The target is prefoldin subunit beta from the TACK group: MSYVEAKYRELLEEIESTRLRIAEFTAELQGIEEALSRLENLPDDAVLYERAGHIYVRRTKEETLIDLKARRNMLSSLIEELKKKENRARTELKQLVESVKAGEAGA

The starting nanobody, numbered sequentially along its chain: EVQLAESGGGLVEPGGSLRLSCAASGRISSDILLGWGRQAPGKQRELVATINSKGTTIYVDSVKGRFTISRDNAKNTVYLQMNSLKPEDTAVYYCNALQRILGFYFPVSWGQGTQVTVSS

Here is the predicted structure of the unmutated complex.
């Protein structure tokens, strides 16, 4: 009884925390897509700025494109892995509920 | 779209002061920073100062302590008070608008510029 209740709660918390992480990374990915769209509209010799503590660091369009595309690819992969993790947790939760129902019926 | 119009440039002696104004119009969302940049003869355009929608200011080291950026949100106007001017401050000064996305500051608009000349 307390094991099943504890496991049920653990799975719900895992699902919720994973959903929040997905939402966070999805919002960052949307920001990257907006940044890439902005960058495409700039001249090839455009200069951008990145804040590094107390200073602005000058960046080229090309450097920024490379960095943003790499971050996009990494975030896309992380989101896909988190979706798989969420699905596994949801499947395990369903199996836990079904096993409790089967034990009750058999008992 | 942000539209920017600068004024207030001129000729001043070393140690003097000038106040630049920039009227901003159009949509100014919370992720838009207003600021000033400058381009000295033969040099690349450089950022001078920025101010965000909450009033947070950042300066380049060469002007910190001498220049003050401020904004009047009711008028959508940004000011640059330049004190203790030096000949190396001679440049065309541009009002600019930058959009902040993930720690990058993307120029979305520049004004036409106003000349500041510091000479005896």
């Amino acid at each position: 009884m307390s094991y099943v209740e504890a496991k049920y709660r653990e799975l719900l918390e895992e699902i919720e925390s994973t959903r929040l992480r997905i939402a966070e990374f999805t919002a960052e990915l949307q920001g990257i897509e907006e940044a890439l769209s902005r960058l495409e509209n700039l001249p090839d010799d455009a200069v951008l700025y990145e804040r590094a503590g107390h200073i602005y660091v000058r960046r080229t369009k090309e450097e920024t494109l490379i960095d943003l595309k790499a971050r996009r690819n990494m975030l896309s992969s992380l989101i896909e892995e988190l979706k798989k993790k969420e699905n596994r947790a949801r499947t395990e939760l369903k199996q836990l509920v079904e096993s409790v129902k089967a034990g009750e019926a058999g008992a | 779209e942000v539209q920017l119009a600068e004024s207030g440039g001129g000729l001043v002696e070393p140690g003097g002061s000038l106040r630049l104004s920039c009227a901003a119009s159009g949509r100014i969302s919370s992720d838009i920073l207003l600021g000033w940049g400058r381009q000295a003869p033969g040099k690349q355009r450089e950022l001078v100062a920025t101010i965000n929608s909450k009033g947070t200011t950042i300066y380049v080291d060469s002007v910190k302590g001498r220049f003050t950026i401020s904004r009047d949100n009711a008028k959508n106007t940004v000011y640059l008070q330049m004190n203790s001017l030096k000949p190396e401050d001679t440049a065309v000064y541009y009002c600019n608008a930058l959009q902040r996305i993930l720690g990058f500051y993307f120029p979305v608009s520049w004004g036409q510029g106003t000349q500041v000349t510091v000479s005896s």

All structures and binding outcomes here are computed predictions, with no experimental measurements behind them.

## Round 1: position 107

Once Pro107Arg is made, the predicted interaction with the target is undermined. Pro107, in the binder's CDR3, only grazes target Val47, and the arginine variant cannot be placed reliably. So light a contact hardly explains the loss; proline may matter more for restraining the loop.

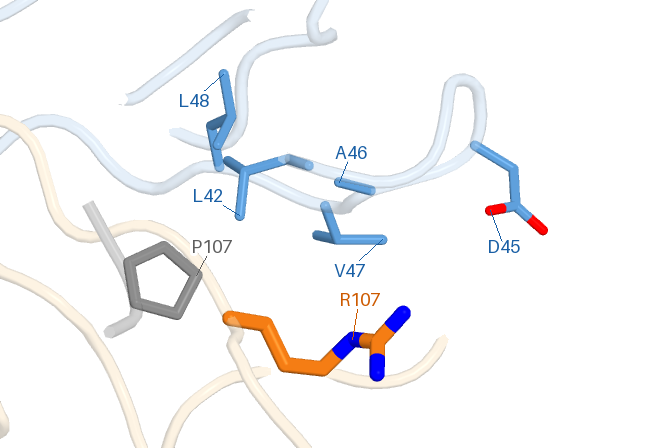
Pro107Arg near target Ala46, Val47 and Leu48, with the old side chain gray, the new one orange and target residues blue. Here and below, any dashes link polar atoms that lie close in one sampled model; the description keeps to bonds found in a majority of the models.

## Round 2: positions 101 and 107

Predicted affinity with Ile101Asn + Pro107Met declines from that of the parent sequence, the best design so far. Ile101 in CDR3 rests against Glu34 and Ala35 on a target helix. Asparagine is less suited to nonpolar packing, but no dependable pose emerges, and the two edits cannot be separated.

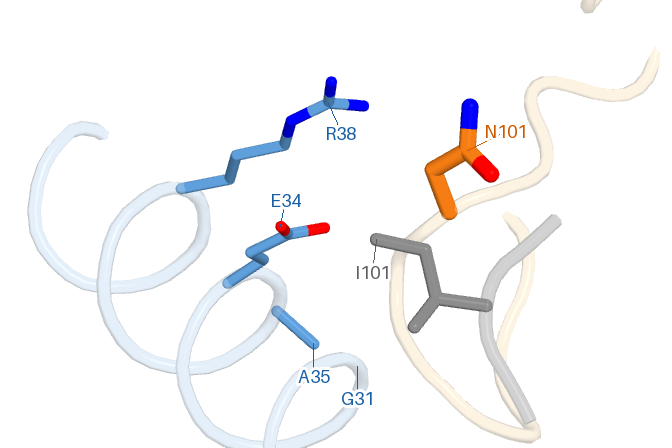
Ile101Asn beside target Glu34, Ala35 and Arg38.

## Round 3: position 105

In the model, binding of the Tyr105Gly variant is impaired. Tyr105 in CDR3 makes a backbone-to-backbone hydrogen bond with target Tyr49 and lays its ring against target Tyr49, Arg51 and Tyr56. Glycine removes the ring and loosens the chain, which may be why the variant finds no clear seat.

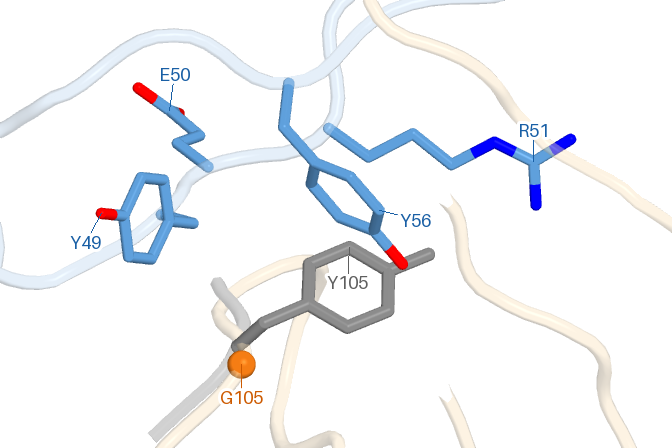
Tyr105Gly with target Tyr49, Arg51 and Tyr56.

## Round 4: positions 50 and 99

Thr50Val + Gln99His yields a binder predicted to grip the target less firmly. Thr50 in CDR2 packs against and hydrogen-bonds to target Tyr56, while Gln99 in CDR3 hydrogen-bonds to target Arg38. Valine lacks the hydroxyl and histidine changes the polar geometry. Either could be costly, but the bound arrangement is too uncertain to tell.

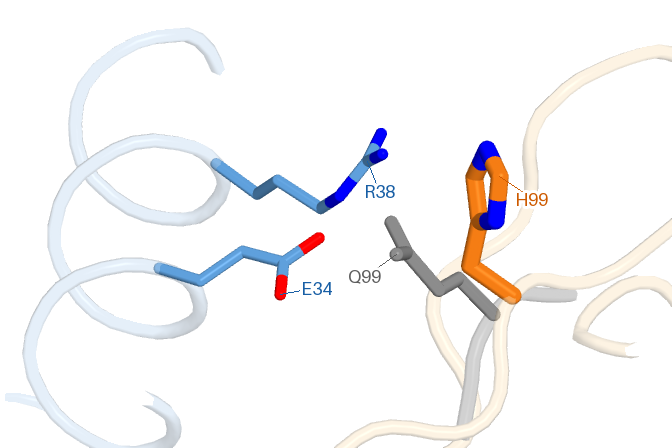
Gln99His near target Glu34 and Arg38.

## Round 5: position 101

With Ile101Leu, the predicted interaction is essentially preserved. Leucine keeps the contact with target Ala35 and gives up the one with Glu34, suggesting that the exact branching of this aliphatic side chain matters little. The parent sequence retains isoleucine.

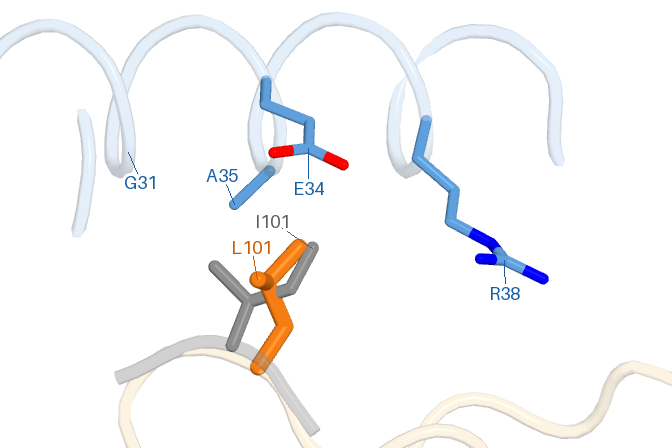
Ile101Leu beside target Glu34 and Ala35.

## Round 6: positions 50 and 105

Computed affinity for Thr50Tyr + Tyr105Trp falls below that of the parent sequence. Both original binder residues lean on target Tyr56, and both replacements are larger. Crowding is plausible, although there is no trustworthy pose to confirm it.

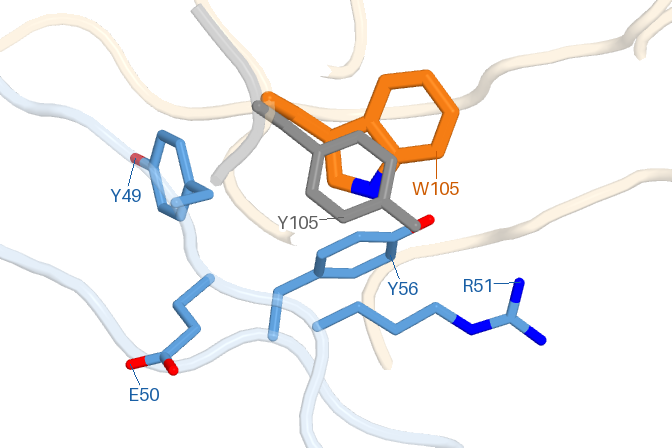
Tyr105Trp with target Tyr49, Arg51 and Tyr56.

## Round 7: positions 50 and 105

The Thr50Trp + Tyr105His variant is predicted to bind more weakly. The ring at binder position 105 now shrinks, while position 50 again exchanges a small hydrogen-bonding side chain for a bulky one. That bulk beside target Tyr56 is a shared suspect, but neither edit is isolated and the placement stays unresolved.

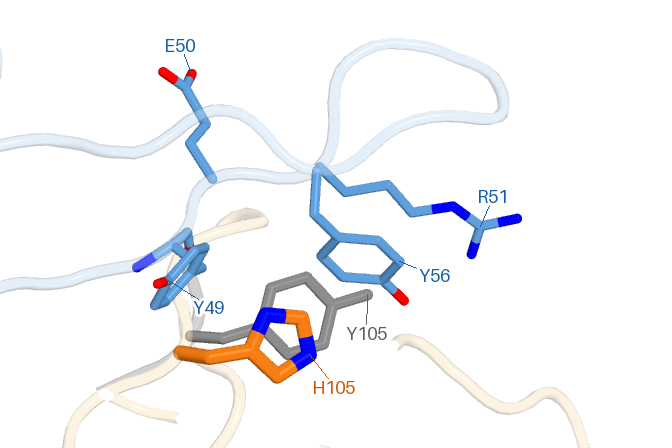
Tyr105His with target Tyr49, Arg51 and Tyr56.

## Round 8: positions 103 and 105

Gly103Asn + Tyr105Gly gives a binder expected to hold the target more firmly. Gly103 in CDR3 merely brushes the target strand from Tyr49 to Arg51. Asn103 packs against and hydrogen-bonds to target Glu50, and its backbone pairs with that of Arg51. Gly105 loses the ring contacts but keeps the backbone bond to target Tyr49.

Since Tyr105Gly alone is unfavorable, the asparagine makes the difference here, probably by fastening the loop along the strand. Whether the glycine also helps in this setting is untested. Both edits enter the parent sequence.

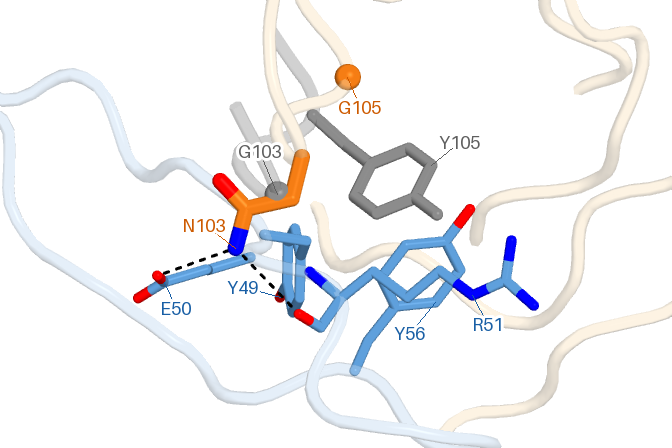
Gly103Asn + Tyr105Gly alongside target Tyr49, Glu50, Arg51 and Tyr56.

## Round 9: positions 58 and 102

Once Ile58Arg + Leu102Pro is made, the modelled interaction is severely undermined. Ile58 in CDR2 lies against target Arg51, Ile55 and Tyr56, and Leu102 in CDR3 covers target Gly31 and Ile32. Arginine could bring like charges together, while proline shortens a hydrophobic side chain and constrains the backbone. With no credible pose, both explanations remain conjecture.

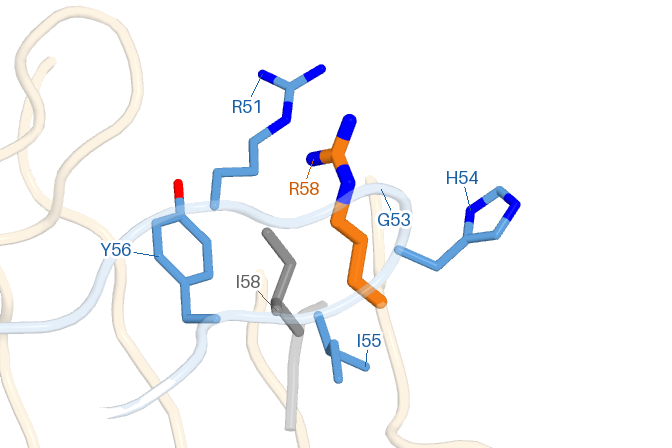
Ile58Arg near target Arg51, Ile55 and Tyr56.

## Round 10: position 107

Predicted affinity drops with Pro107Thr. The binder's proline lightly touches target Arg38, whereas the threonine skims Arg71 in a different binding pose. Every variant replacing this proline has fared worse, consistent with a role in shaping CDR3.

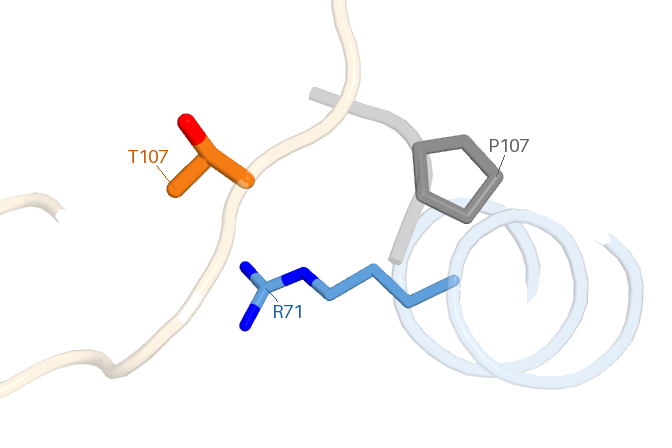
Pro107Thr near target Arg71, with the old binder laid onto the new pose.

## Round 11: position 104

Binding of the Phe104Ser variant is heavily impaired in the prediction. Phe104 in CDR3 packs against Glu50 on the target strand and Thr64 on a helix. Serine makes only a glancing contact with target Glu28, and the binder shifts pose. The ring probably serves as an anchor that so small a residue cannot replace.

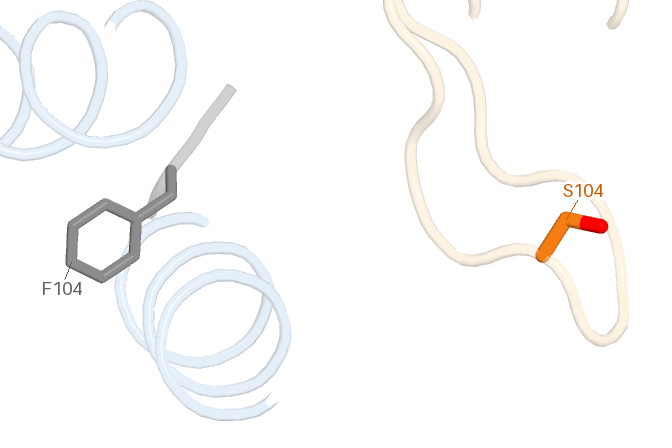
Phe104Ser, with the old binder laid onto the new pose and no target residue close enough to draw.

## Round 12: positions 101 and 105

Ile101Asn + Gly105Ala yields a looser predicted grip than the parent sequence. Isoleucine packs against target Glu34, Ala35 and Arg38; asparagine keeps Ala35 and hydrogen-bonds to Glu34. Ala105 retains the backbone bond to target Tyr49 and reaches Tyr56.

Elsewhere, binder Gln99 gains packing with target Arg38, but binder Asn103 loses its hydrogen bond to Glu50. The new contacts apparently do not repay the losses, though either edit could be responsible.

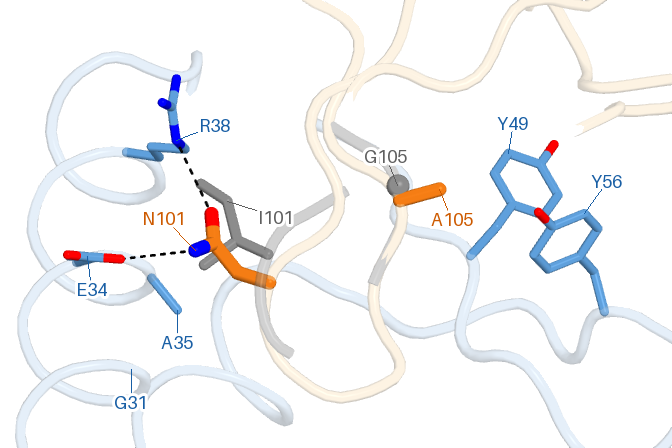
Ile101Asn + Gly105Ala with target Glu34, Ala35, Arg38, Tyr49 and Tyr56.

## Round 13: positions 104 and 106

With Phe104Tyr + Phe106Asp, the predicted interaction is greatly weakened. Phe106 in CDR3 sits in a largely nonpolar patch formed by target Ala35, Arg38, Leu39, Leu42 and Leu48. In the altered pose, Asp106 instead makes a backbone hydrogen bond to target Arg71, and Tyr104 scarcely meets Glu50 and Arg51. The cost of burying a carboxylate among leucines is a likely cause.

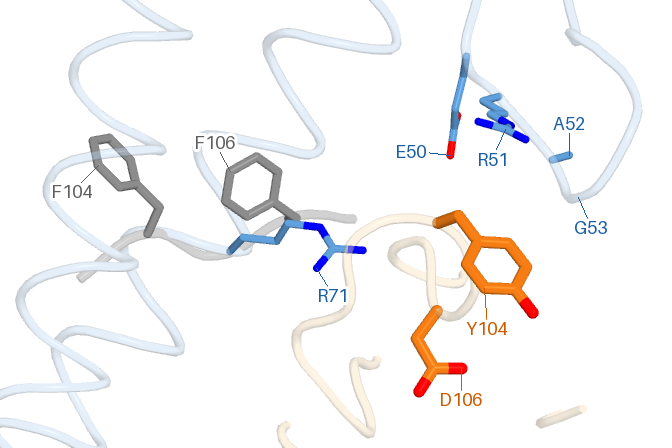
Phe104Tyr + Phe106Asp near target Glu50, Arg51 and Arg71, with the old binder laid onto the new pose.

## Round 14: position 104

Predicted affinity with Phe104Tyr alone improves on the parent sequence. The ring keeps its packing against target Glu50 and Thr64, and the added hydroxyl allows a hydrogen bond to Asp67. Binder Asn103 also gains a hydrogen bond to target Arg71. This site seems to suit an aromatic with a polar tip, which points to Asp106 as the liability in the previous round. Tyr104 is carried forward.

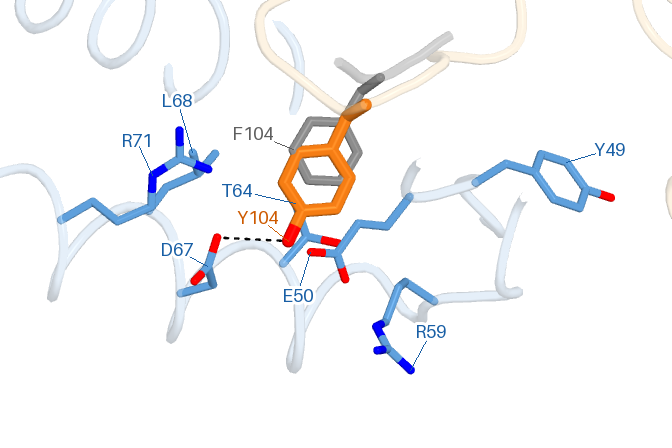
Phe104Tyr among target Glu50, Thr64, Asp67 and Arg71.

## Round 15: position 33

The Leu33Tyr variant is computed to bind less well. Leu33 in CDR1 sits at the fringe of target Tyr56, and tyrosine adds only a faint contact with Arg51. These contacts do not explain the decline.

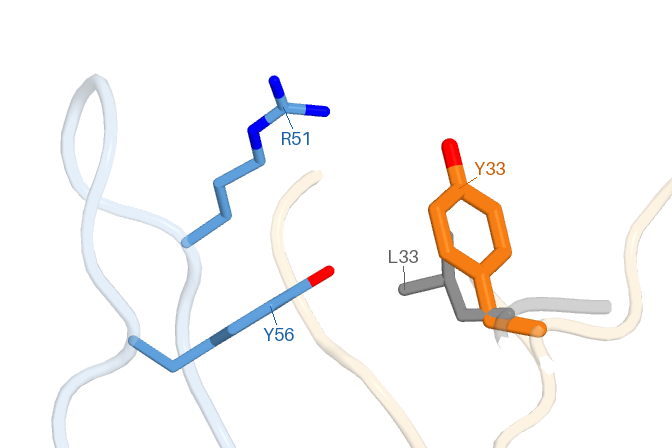
Leu33Tyr near target Arg51 and Tyr56.

## Round 16: positions 50 and 101

Thr50His + Ile101Lys produces a binder predicted to grip far less firmly. Thr50 packs against target Tyr56, and Ile101 against Glu34, Ala35 and Arg38. In the new pose, His50 lies on target Leu78 and Lys101 just reaches Gly53. Extra bulk beside target Tyr56 or positive charge near Arg38 could each disfavor the original arrangement.

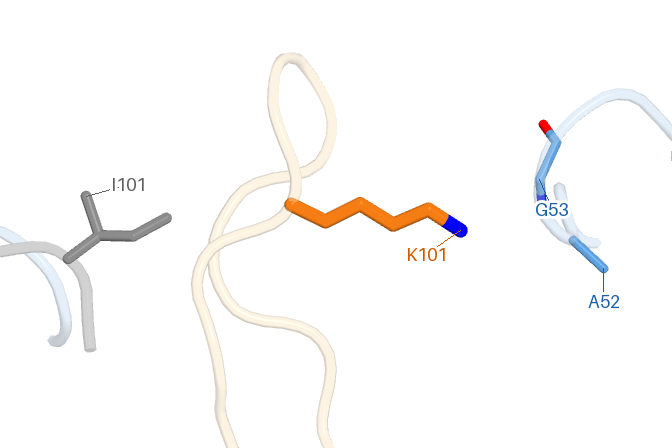
Ile101Lys near target Ala52 and Gly53, with the old binder laid onto the new pose.

## Round 17: positions 103 and 105

Once Asn103Asp + Gly105Ser is made, the computed interaction is badly undermined. Both binder positions keep their backbone bonds to the target strand. Asn103, however, hydrogen-bonds to both target Glu50 and Arg71, whereas aspartate forms a salt bridge with Arg71 at the price of placing negative charge beside Glu50.

Binder Thr50 regains its hydrogen bond to target Tyr56, and binder Leu98 loses contact with Tyr49. Charge repulsion is the most evident explanation, although the serine may contribute.

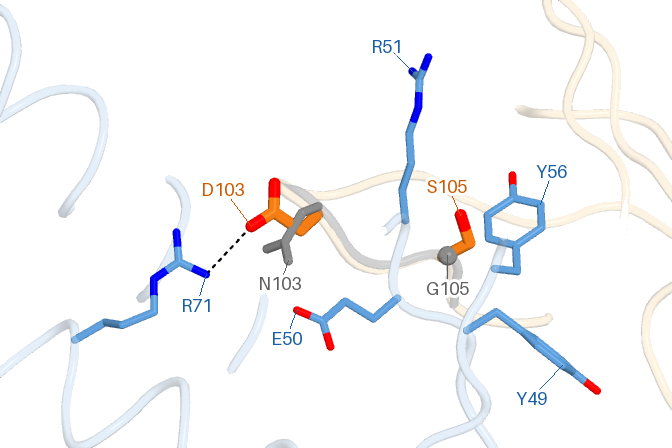
Asn103Asp + Gly105Ser with target Tyr49, Glu50, Arg51 and Arg71.

## Round 18: positions 99 and 106

Modelled affinity with Gln99Glu + Phe106Tyr rises above that of the parent sequence. Glu99 turns a hydrogen bond with target Arg38 into a salt bridge with added packing. Tyr106 keeps target Leu42 and Leu48, leaves Ala35, Arg38 and Leu39, and picks up Ala46.

Hydrogen bonds also return from binder Gln44 to target Arg58, from binder Leu47 to Tyr49 through the backbone, and from binder Thr50 to Tyr56. Binder Leu98 and Ile101 lose packing with target Tyr49 and Glu34, respectively. The charge pairing is an attractive explanation, but neither edit is tested alone. Both join the parent sequence.

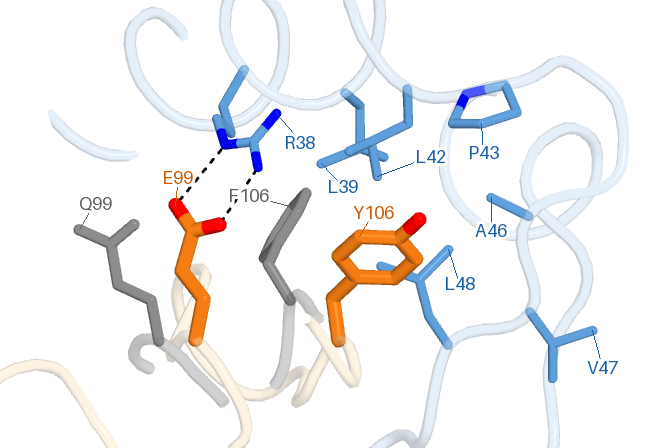
Gln99Glu + Phe106Tyr with target Arg38, Leu42, Ala46 and Leu48.

## Round 19: position 102

Predicted binding of the Leu102Tyr variant is about unchanged. Leucine covers target Gly31, Ile32 and Ala35; tyrosine keeps Ile32, extends to Glu28, Leu68 and Arg71, and hydrogen-bonds to Glu28. Binder Tyr104 gains packing with target Tyr49 and Leu68, but binder Asn103 loses its bond to Arg71. Gains and losses appear to cancel, and leucine stays.

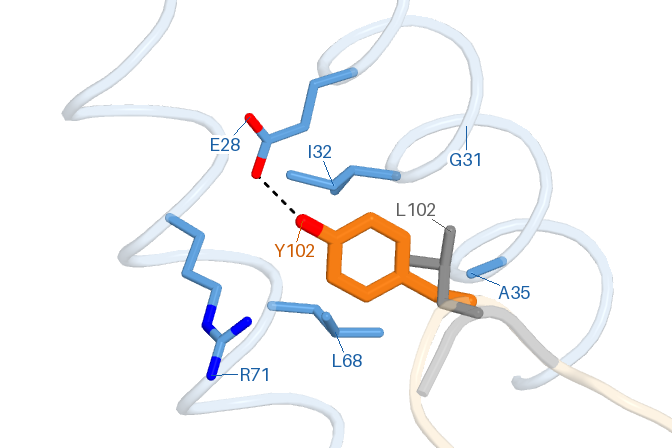
Leu102Tyr among target Glu28, Ile32, Leu68 and Arg71.

## The resulting design

The best design comes from round 18 and carries Gln99Glu + Gly103Asn + Phe104Tyr + Tyr105Gly + Phe106Tyr. It is predicted to bind far better than the starting nanobody, with a confidently modelled interface.

Its sequence is: EVQLAESGGGLVEPGGSLRLSCAASGRISSDILLGWGRQAPGKQRELVATINSKGTTIYVDSVKGRFTISRDNAKNTVYLQMNSLKPEDTAVYYCNALERILNYGYPVSWGQGTQVTVSS

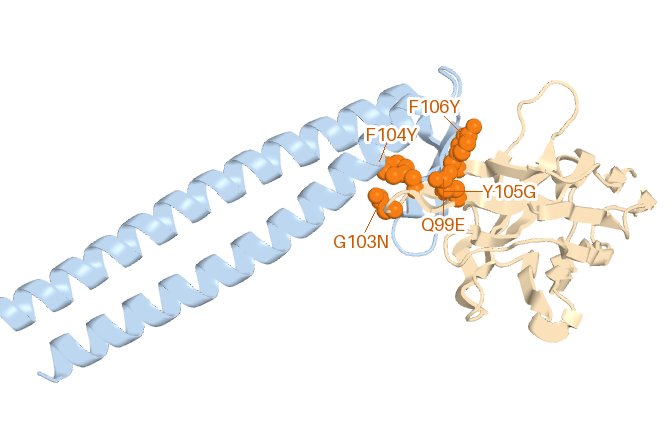
The whole final complex, with the target pale blue, the binder pale orange and side chains that differ from the start as orange spheres.

## What this target wants from a binder

The predictions favor a CDR3 that pairs with the target's strand, with binder residues 103 and 105 making backbone bonds to target Arg51 and Tyr49. Neutral asparagine suits position 103, between the opposite charges of target Glu50 and Arg71, and glycine suffices at 105 when that asparagine is present. Position 104 favors tyrosine, which packs between strand and helix and reaches target Asp67.

On the target's other contacting helix, the preferred arrangement has binder Glu99 facing Arg38, isoleucine or leucine at 101 over Ala35, and leucine or tyrosine at 102 against Ile32. An aromatic at binder position 106 covers target Leu42 and Leu48. Outside CDR3, binder Leu47, Thr50, Ile58 and Tyr59 gather around target Tyr56, and framework Gln44 hydrogen-bonds to target Arg58.

The predictions argue against serine at binder position 104, aspartate at 106, tyrosine at 33 and replacing Pro107. With less certainty, because the edits come in pairs, they also disfavor aspartate at 103, polar or charged residues at 101, bulky rings at 50, and arginine at 58 combined with proline at 102.